The target was a TPR repeat-containing protein from Cytophagales.

Target sequence: MSSSRIDQLQQFYQEDPTDPFNLYALALEQQKIDGQKAIELFTRLTKEHPEYIPTYYHLGRAYQDLGNRDQALKTFMAGIEQARRHSDLKALRELHAAHQDLLFDIE

Starting nanobody, numbered sequentially along the chain: QVQLQESGGGLVQPGGSLRLSCAASGSTSEIGILGWYRQAPGKQRELVAAIKRNGSKYYADSVKGRFTISRDNAKNTVYLQMNSLKPEDTAVYYCTALGGYFAADYWGQGTQVTVSS

A model of the two together, with the target as the first chain:
Amino acid sequence: MSSSRIDQLQQFYQEDPTDPFNLYALALEQQKIDGQKAIELFTRLTKEHPEYIPTYYHLGRAYQDLGNRDQALKTFMAGIEQARRHSDLKALRELHAAHQDLLFDIE
Amino acid sequence: QVQLQESGGGLVQPGGSLRLSCAASGSTSEIGILGWYRQAPGKQRELVAAIKRNGSKYYADSVKGRFTISRDNAKNTVYLQMNSLKPEDTAVYYCTALGGYFAADYWGQGTQVTVSS
Repeated sequence: MSSSRIDQLQQFYQEDPTDPFNLYALALEQQKIDGQKAIELFTRLTKEHPEYIPTYYHLGRAYQDLGNRDQALKTFMAGIEQARRHSDLKALRELHAAHQDLLFDIE
Repeated sequence: QVQLQESGGGLVQPGGSLRLSCAASGSTSEIGILGWYRQAPGKQRELVAAIKRNGSKYYADSVKGRFTISRDNAKNTVYLQMNSLKPEDTAVYYCTALGGYFAADYWGQGTQVTVSS
């Protein structure tokens, strides 16, 4: 089931690697089964498409899910900077909330 | 925040045709991929077809040449034209959407397709 969907998303990515949505969609599907692989794909997105703001939310959450608090905080902050630079107020609000929730989480 | 509603299922004889529709509503501007899955009794859910916003399409090998996926962006609707139907195509067909800033997957409630003589 998920391998079949991964195959479909891989095909779409290979057909057009310049559209950040294609790699983003593949990374989201990988996150359901392999968090380390998802981090690799989202990290590639931050390098190839640093302006693709949704990446930072999901990469931060992937780090958080694996217990990597420091990287999650850094990632949310990078996303906040990109959202501010591009005047994406909705993204800014959501990334700020995720950052604050993690920053004050004493667990 | 996307709602999906399927329609067009029903009973048809082998060799017949059906057209499934799925209307998307809500935060639809961020949907990147619309698609169809199916689940036969006792089987795992399987991908049937998918279509990107730009029109690129994917088909499972079992339906290639018989099924056609299309979308109407003005109506936020995806279609699955199913021709040359076989008993093996009997399943609940689910519309799916992938996209949204924080969204993972959206799924419809499903529509039954039964191919029987």

All structures and binding effects described here were predicted by computation, and none was measured experimentally.

In the first trial, the binder bearing L98G in CDR3 was predicted to hold the target less well than the starting design. The leucine had rested against target A25, and without it no reliable binding pose emerged. Glycine probably both removed nonpolar surface and loosened the loop.

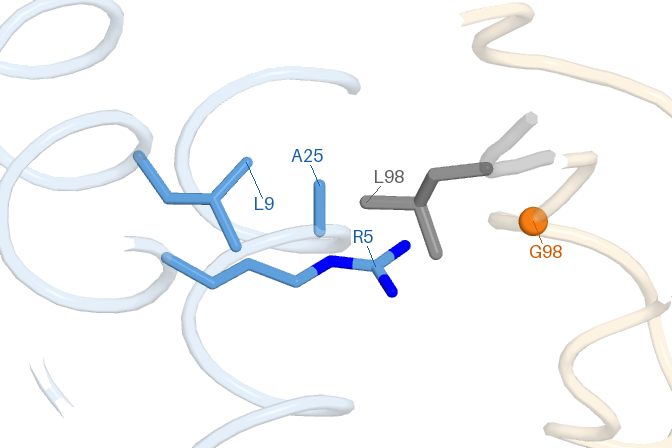
L98G near target R5, L9 and A25, with the old side chain gray, the new one orange and target residues blue, as in all close-ups. Dashes in these pictures mark polar contacts in a single prediction; the description keeps to bonds found in a majority of the models.

Predicted target engagement improved with Y101W and F102Y in CDR3, and both were carried forward. W101 kept the tyrosine's backbone hydrogen bond to target Y24 and its contacts with target P54 and A91. It added a backbone hydrogen bond to target H58 and reached target Y57 and E94, plausibly helped by its larger ring. Y102 retained target Y57 but lost E94. Neither mutation could be credited alone.

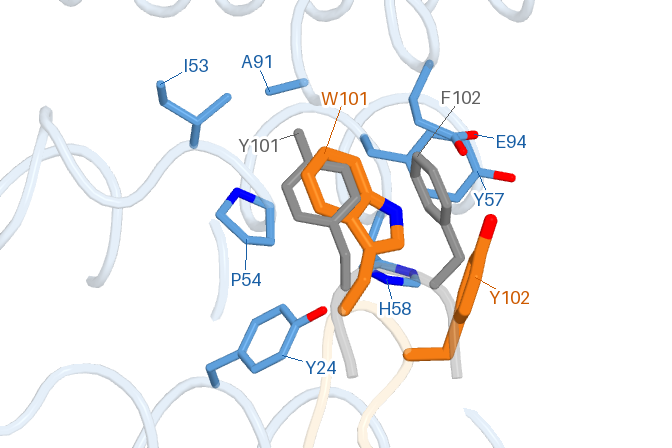
Y101W and F102Y with target Y24, P54, Y57, H58, A91 and E94.

Y58T in CDR2 appeared highly detrimental to modelled binding. The tyrosine had lain against Q8, Q11 and F12 on a target helix, whereas the threonine variant could not be placed with confidence. A short, branched side chain was probably unable to cover that surface.

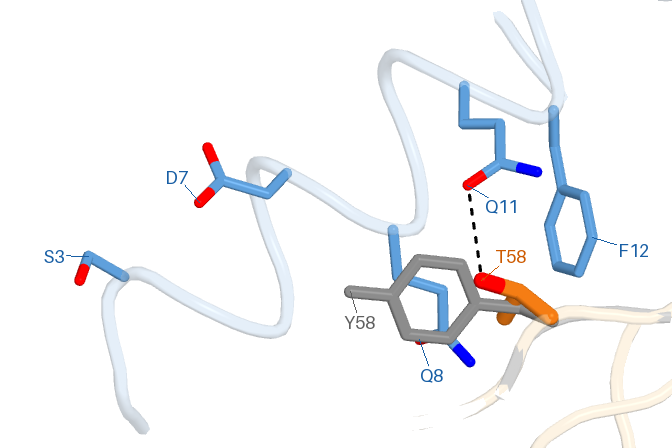
Y58T with target D7, Q8, Q11 and F12.

The binder bearing K57A in CDR2 was expected to bind about as well as the running best and was not retained. The hydrogen bond to target Q11 came from the backbone, so alanine preserved it. Nearby, binder K52 lost its bonds to target D19 and N22 at no evident cost.

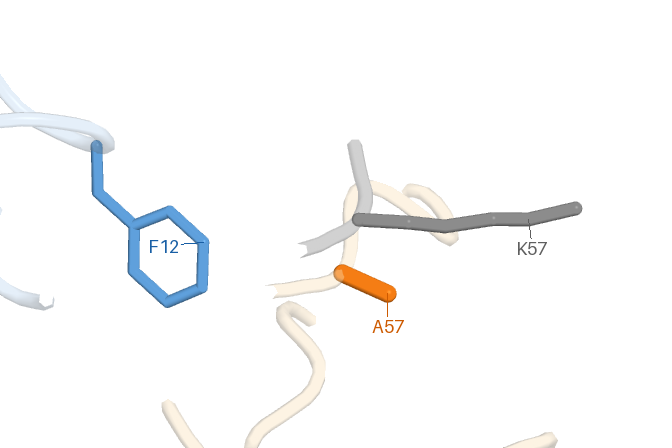
K57A near target F12.

With G32A in CDR1, computed engagement rose, and this design became the running best. Glycine had only grazed target F21, while alanine settled against the ring, as did binder A103. The added methyl group probably filled a small nonpolar gap.

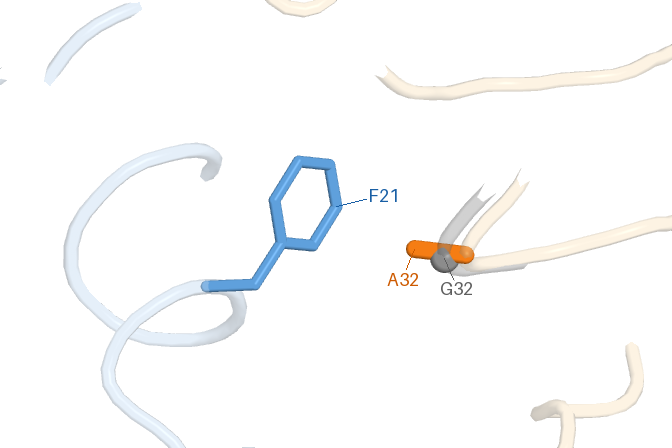
G32A beside target F21.

A32V appeared inconsequential for predicted binding, and alanine stayed. Valine also met target F21, while binder K52 lost a salt bridge to target D16. The site seemed to accept extra bulk without rewarding it.

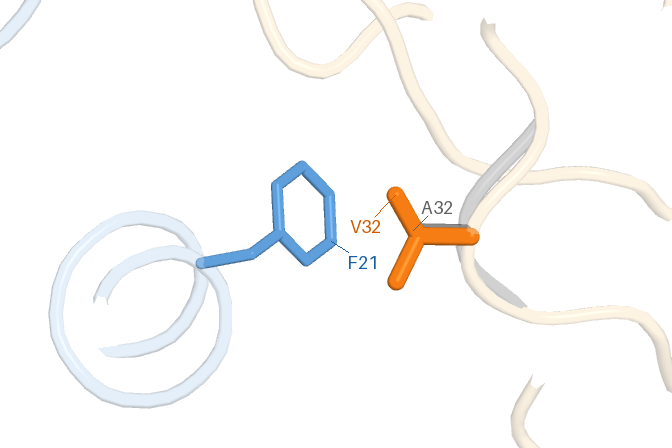
A32V beside target F21.

The binder bearing Y58E was predicted to bind far worse than the running best. Glutamate still touched target Q11 and F12 but lost Q8. The backbone bond from binder K57 to target Q11 also disappeared, as did the contact of binder Y102 with target Y57. A flexible, charged chain was apparently a poor substitute for the flat ring.

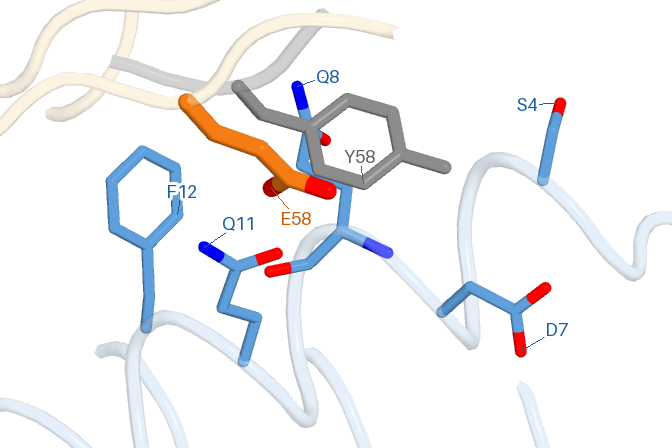
Y58E with target S4, D7, Q8, Q11 and F12.

Modelled engagement fell sharply with G99S in CDR3. Glycine had brushed target F21, and serine made no lasting contact with the target. That small difference did not explain the result, although the loop may have needed a backbone shape that glycine adopts most easily.

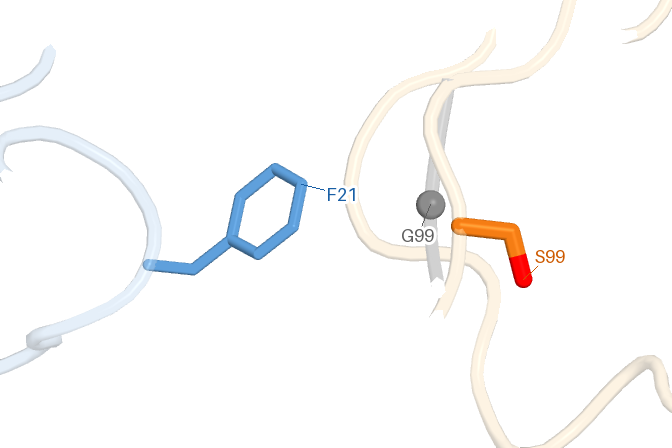
G99S near target F21.

G100D, at the next position, appeared very damaging to predicted binding. Glycine had only skimmed target F21 and Y24, whereas aspartate pressed against F21 and formed a backbone hydrogen bond to Y24. However, binder A103 shifted from target F21 to L28, and binder A50 lost target F12. A charge beside aromatic rings, or the loss of glycine's flexibility, may have outweighed the closer contact.

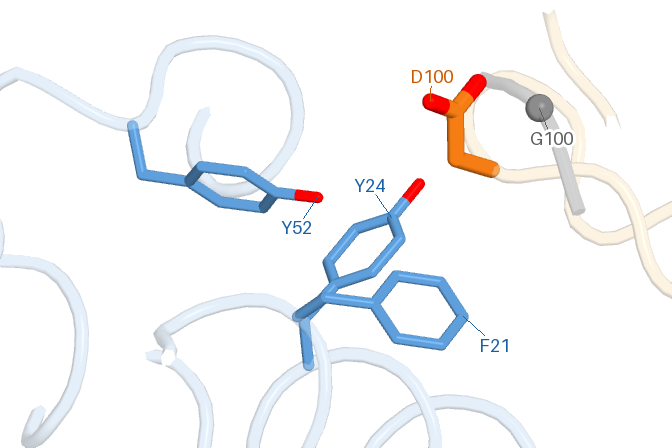
G100D with target F21, Y24 and Y52.

The binder bearing S56H in CDR2 was computed to bind about as well as the running best, so serine remained. Histidine kept the contact with target F12 and extended to E15, while binder D105 came close to the like-charged target E29. The longer reach brought no net benefit.

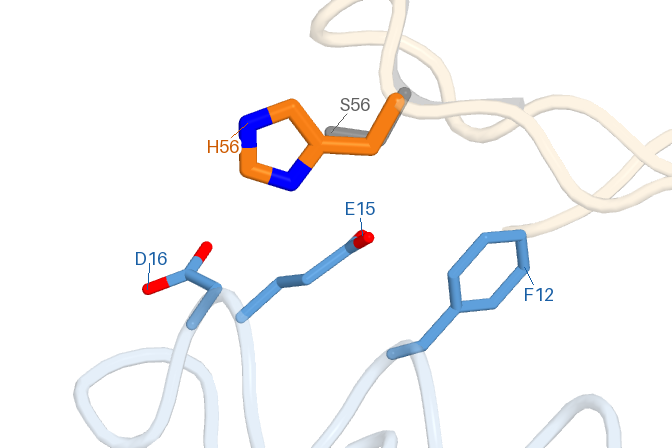
S56H with target F12, E15 and D16.

Predicted engagement was greatly reduced by I33L in CDR1 together with W101M. Leucine still met target F12 and F21, and methionine kept all of the tryptophan's partners while adding target L95. Elsewhere, binder E30 gained a salt bridge to target K90, but binder A50, K52 and K57 lost contacts with target F12, D16 and Q11, respectively. CDR2 may have been seated less well, though the effect could not be assigned to either mutation.

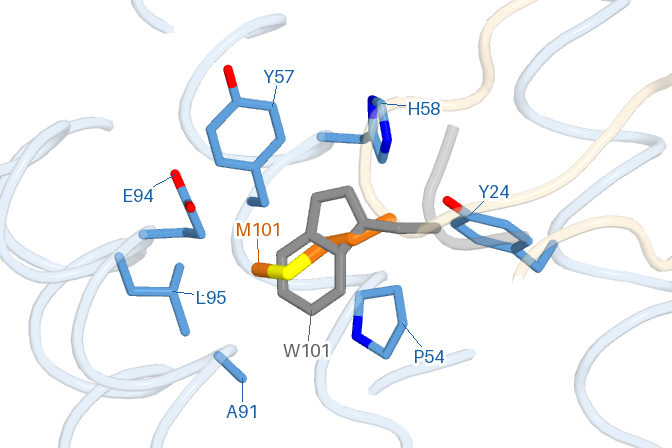
W101M with target Y24, P54, Y57, H58, A91, E94 and L95.

Y58R appeared severely detrimental to computed binding. The tyrosine's contacts with target Q8, Q11 and F12 gave way to an uncertain pose. Since a positive charge fared poorly, as a negative one had, the missing ring was the likelier cause.

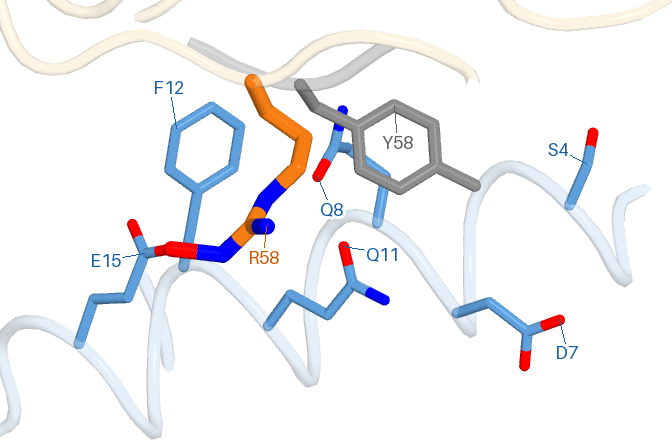
Y58R with target S4, D7, Q8, Q11, F12 and E15.

The binder bearing Y58N was predicted to attach much more weakly than the running best. Asparagine retained only target F12, and the binder's framework residues Y37 and L47 lost their hold on target R5 and S4. This suggested that the tyrosine helped position the neighboring framework against the helix.

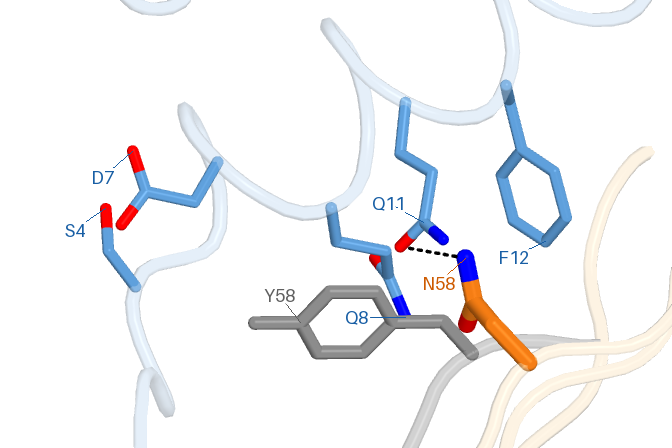
Y58N with target S4, D7, Q8, Q11 and F12.

With K52A in CDR2, modelled engagement improved, and the mutation was carried forward. Alanine kept the contact with target F12 but gave up the lysine's salt bridges to target D16 and D19. Its neighbors took over: binder R53 paired with target D19, binder N54 met target D16, and binder S56 hydrogen-bonded to target E15. Removing the long side chain may have let the loop fit this acidic patch better.

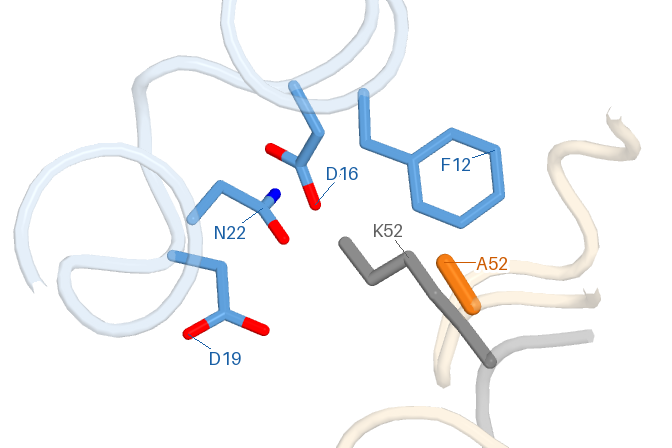
K52A with target F12, D16, D19 and N22.

R53K in CDR2, combined with W101R, appeared to make little difference to predicted binding, and the pair was not kept. K53 lost the arginine's salt bridge to target D19, and binder N54 left target D16. R101 retained only the backbone bond to target Y24. The contacts did not explain why these losses were tolerated, but they cautioned against treating W101 as indispensable.

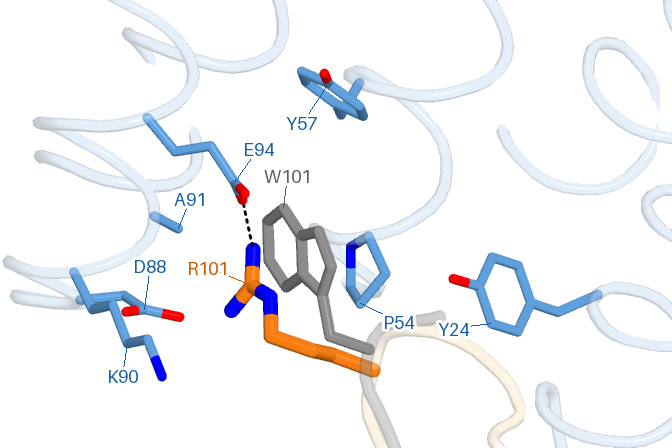
W101R with target Y24, P54, Y57, D88, K90, A91 and E94.

The binder bearing G99N was expected to bind far less well than the running best. Like serine, asparagine lost the light touch on target F21 and found no stable partner, again pointing to a possible structural role for glycine.

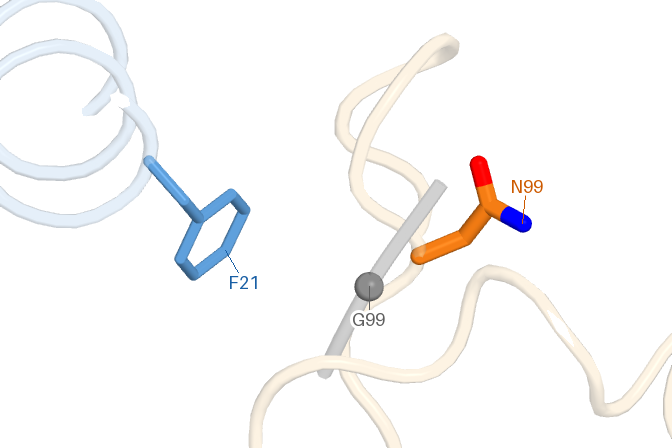
G99N near target F21.

Computed engagement was reduced with G99T, though not as sharply. Threonine grazed target F21 just as glycine had, so the contacts did not account for the decline. Each side chain tried here was unfavorable, with no simple trend in size.

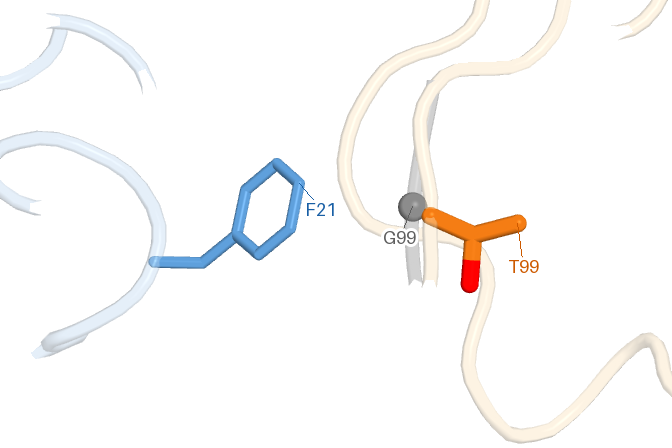
G99T near target F21.

S56I appeared neutral for modelled binding and was not adopted. Isoleucine lay against target F12, E15 and D16 but could not keep the serine's hydrogen bond to E15. Binder R53 and N54 also lost target D19 and D16, so added packing may have been offset by lost polar contacts.

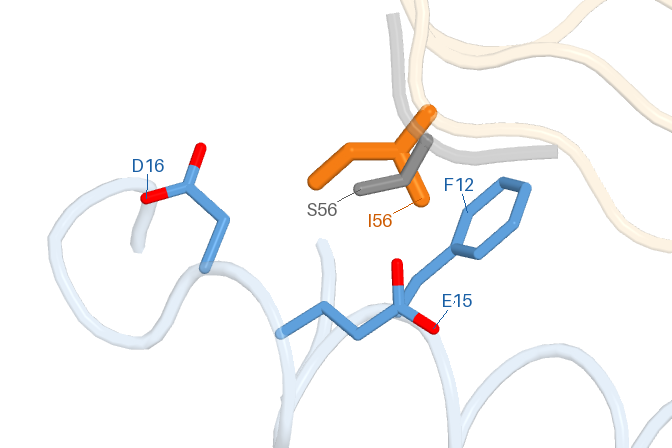
S56I with target F12, E15 and D16.

The binder bearing I33L and R53V was predicted to bind far worse than the running best. L33 still contacted target F12 and F21, but the uncharged V53 lost target D19, and binder N54 lost target D16. Those losses had been tolerated with R53K and W101R and with S56I, whereas both designs containing I33L fared very poorly. This cast suspicion on the leucine's different branching, although I33L was never tested alone.

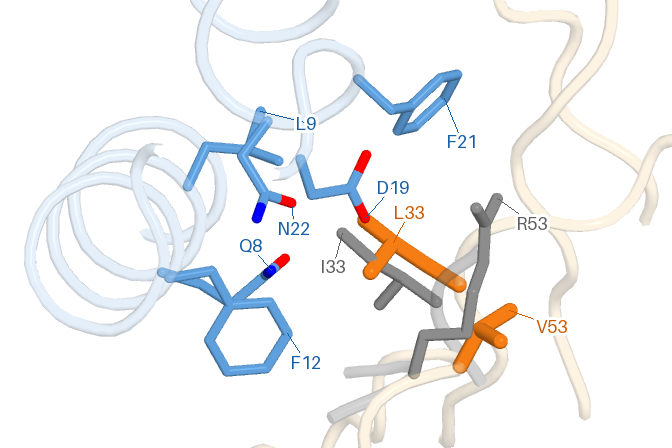
I33L and R53V with target Q8, L9, F12, D19, F21 and N22.

The best design overall carried G32A, K52A, Y101W and F102Y. It was predicted to bind far better than the starting design, with a confidently modelled interface.

Final sequence: QVQLQESGGGLVQPGGSLRLSCAASGSTSEIAILGWYRQAPGKQRELVAAIARNGSKYYADSVKGRFTISRDNAKNTVYLQMNSLKPEDTAVYYCTALGGWYAADYWGQGTQVTVSS

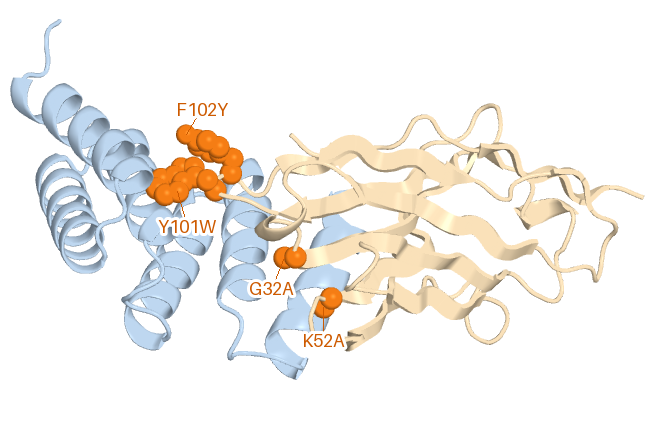
The final complex, with the target pale blue, the binder pale orange and the side chains that differ from the start as orange spheres.

Overall, the predictions favored close, largely nonpolar cover of target F12 and F21. Binder Y58 lay across target Q8 and F12, and every replacement tried, all of them nonaromatic, was highly unfavorable. Binder I33 contacted both phenylalanines, with A50 and A52 beside F12 and A32, L98 and A103 beside F21. Position 32 suited a small nonpolar side chain, and position 52 suited alanine better than lysine.

In CDR3, the predictions favored the aromatic pair W101 and Y102 against the target surface formed by Y24, P54, Y57, H58, A91 and E94, although arginine at 101 was tolerated alongside R53K. Polar contacts completed the interface, with binder R53, N54 and S56 meeting target D19, D16 and E15, and binder Y37 and D105 meeting target R5. Binder positions 56 and 57 accepted other side chains without gain. The predictions argued against removing Y58 or L98, replacing G99, placing aspartate at 100 and, less certainly, exchanging I33 for leucine.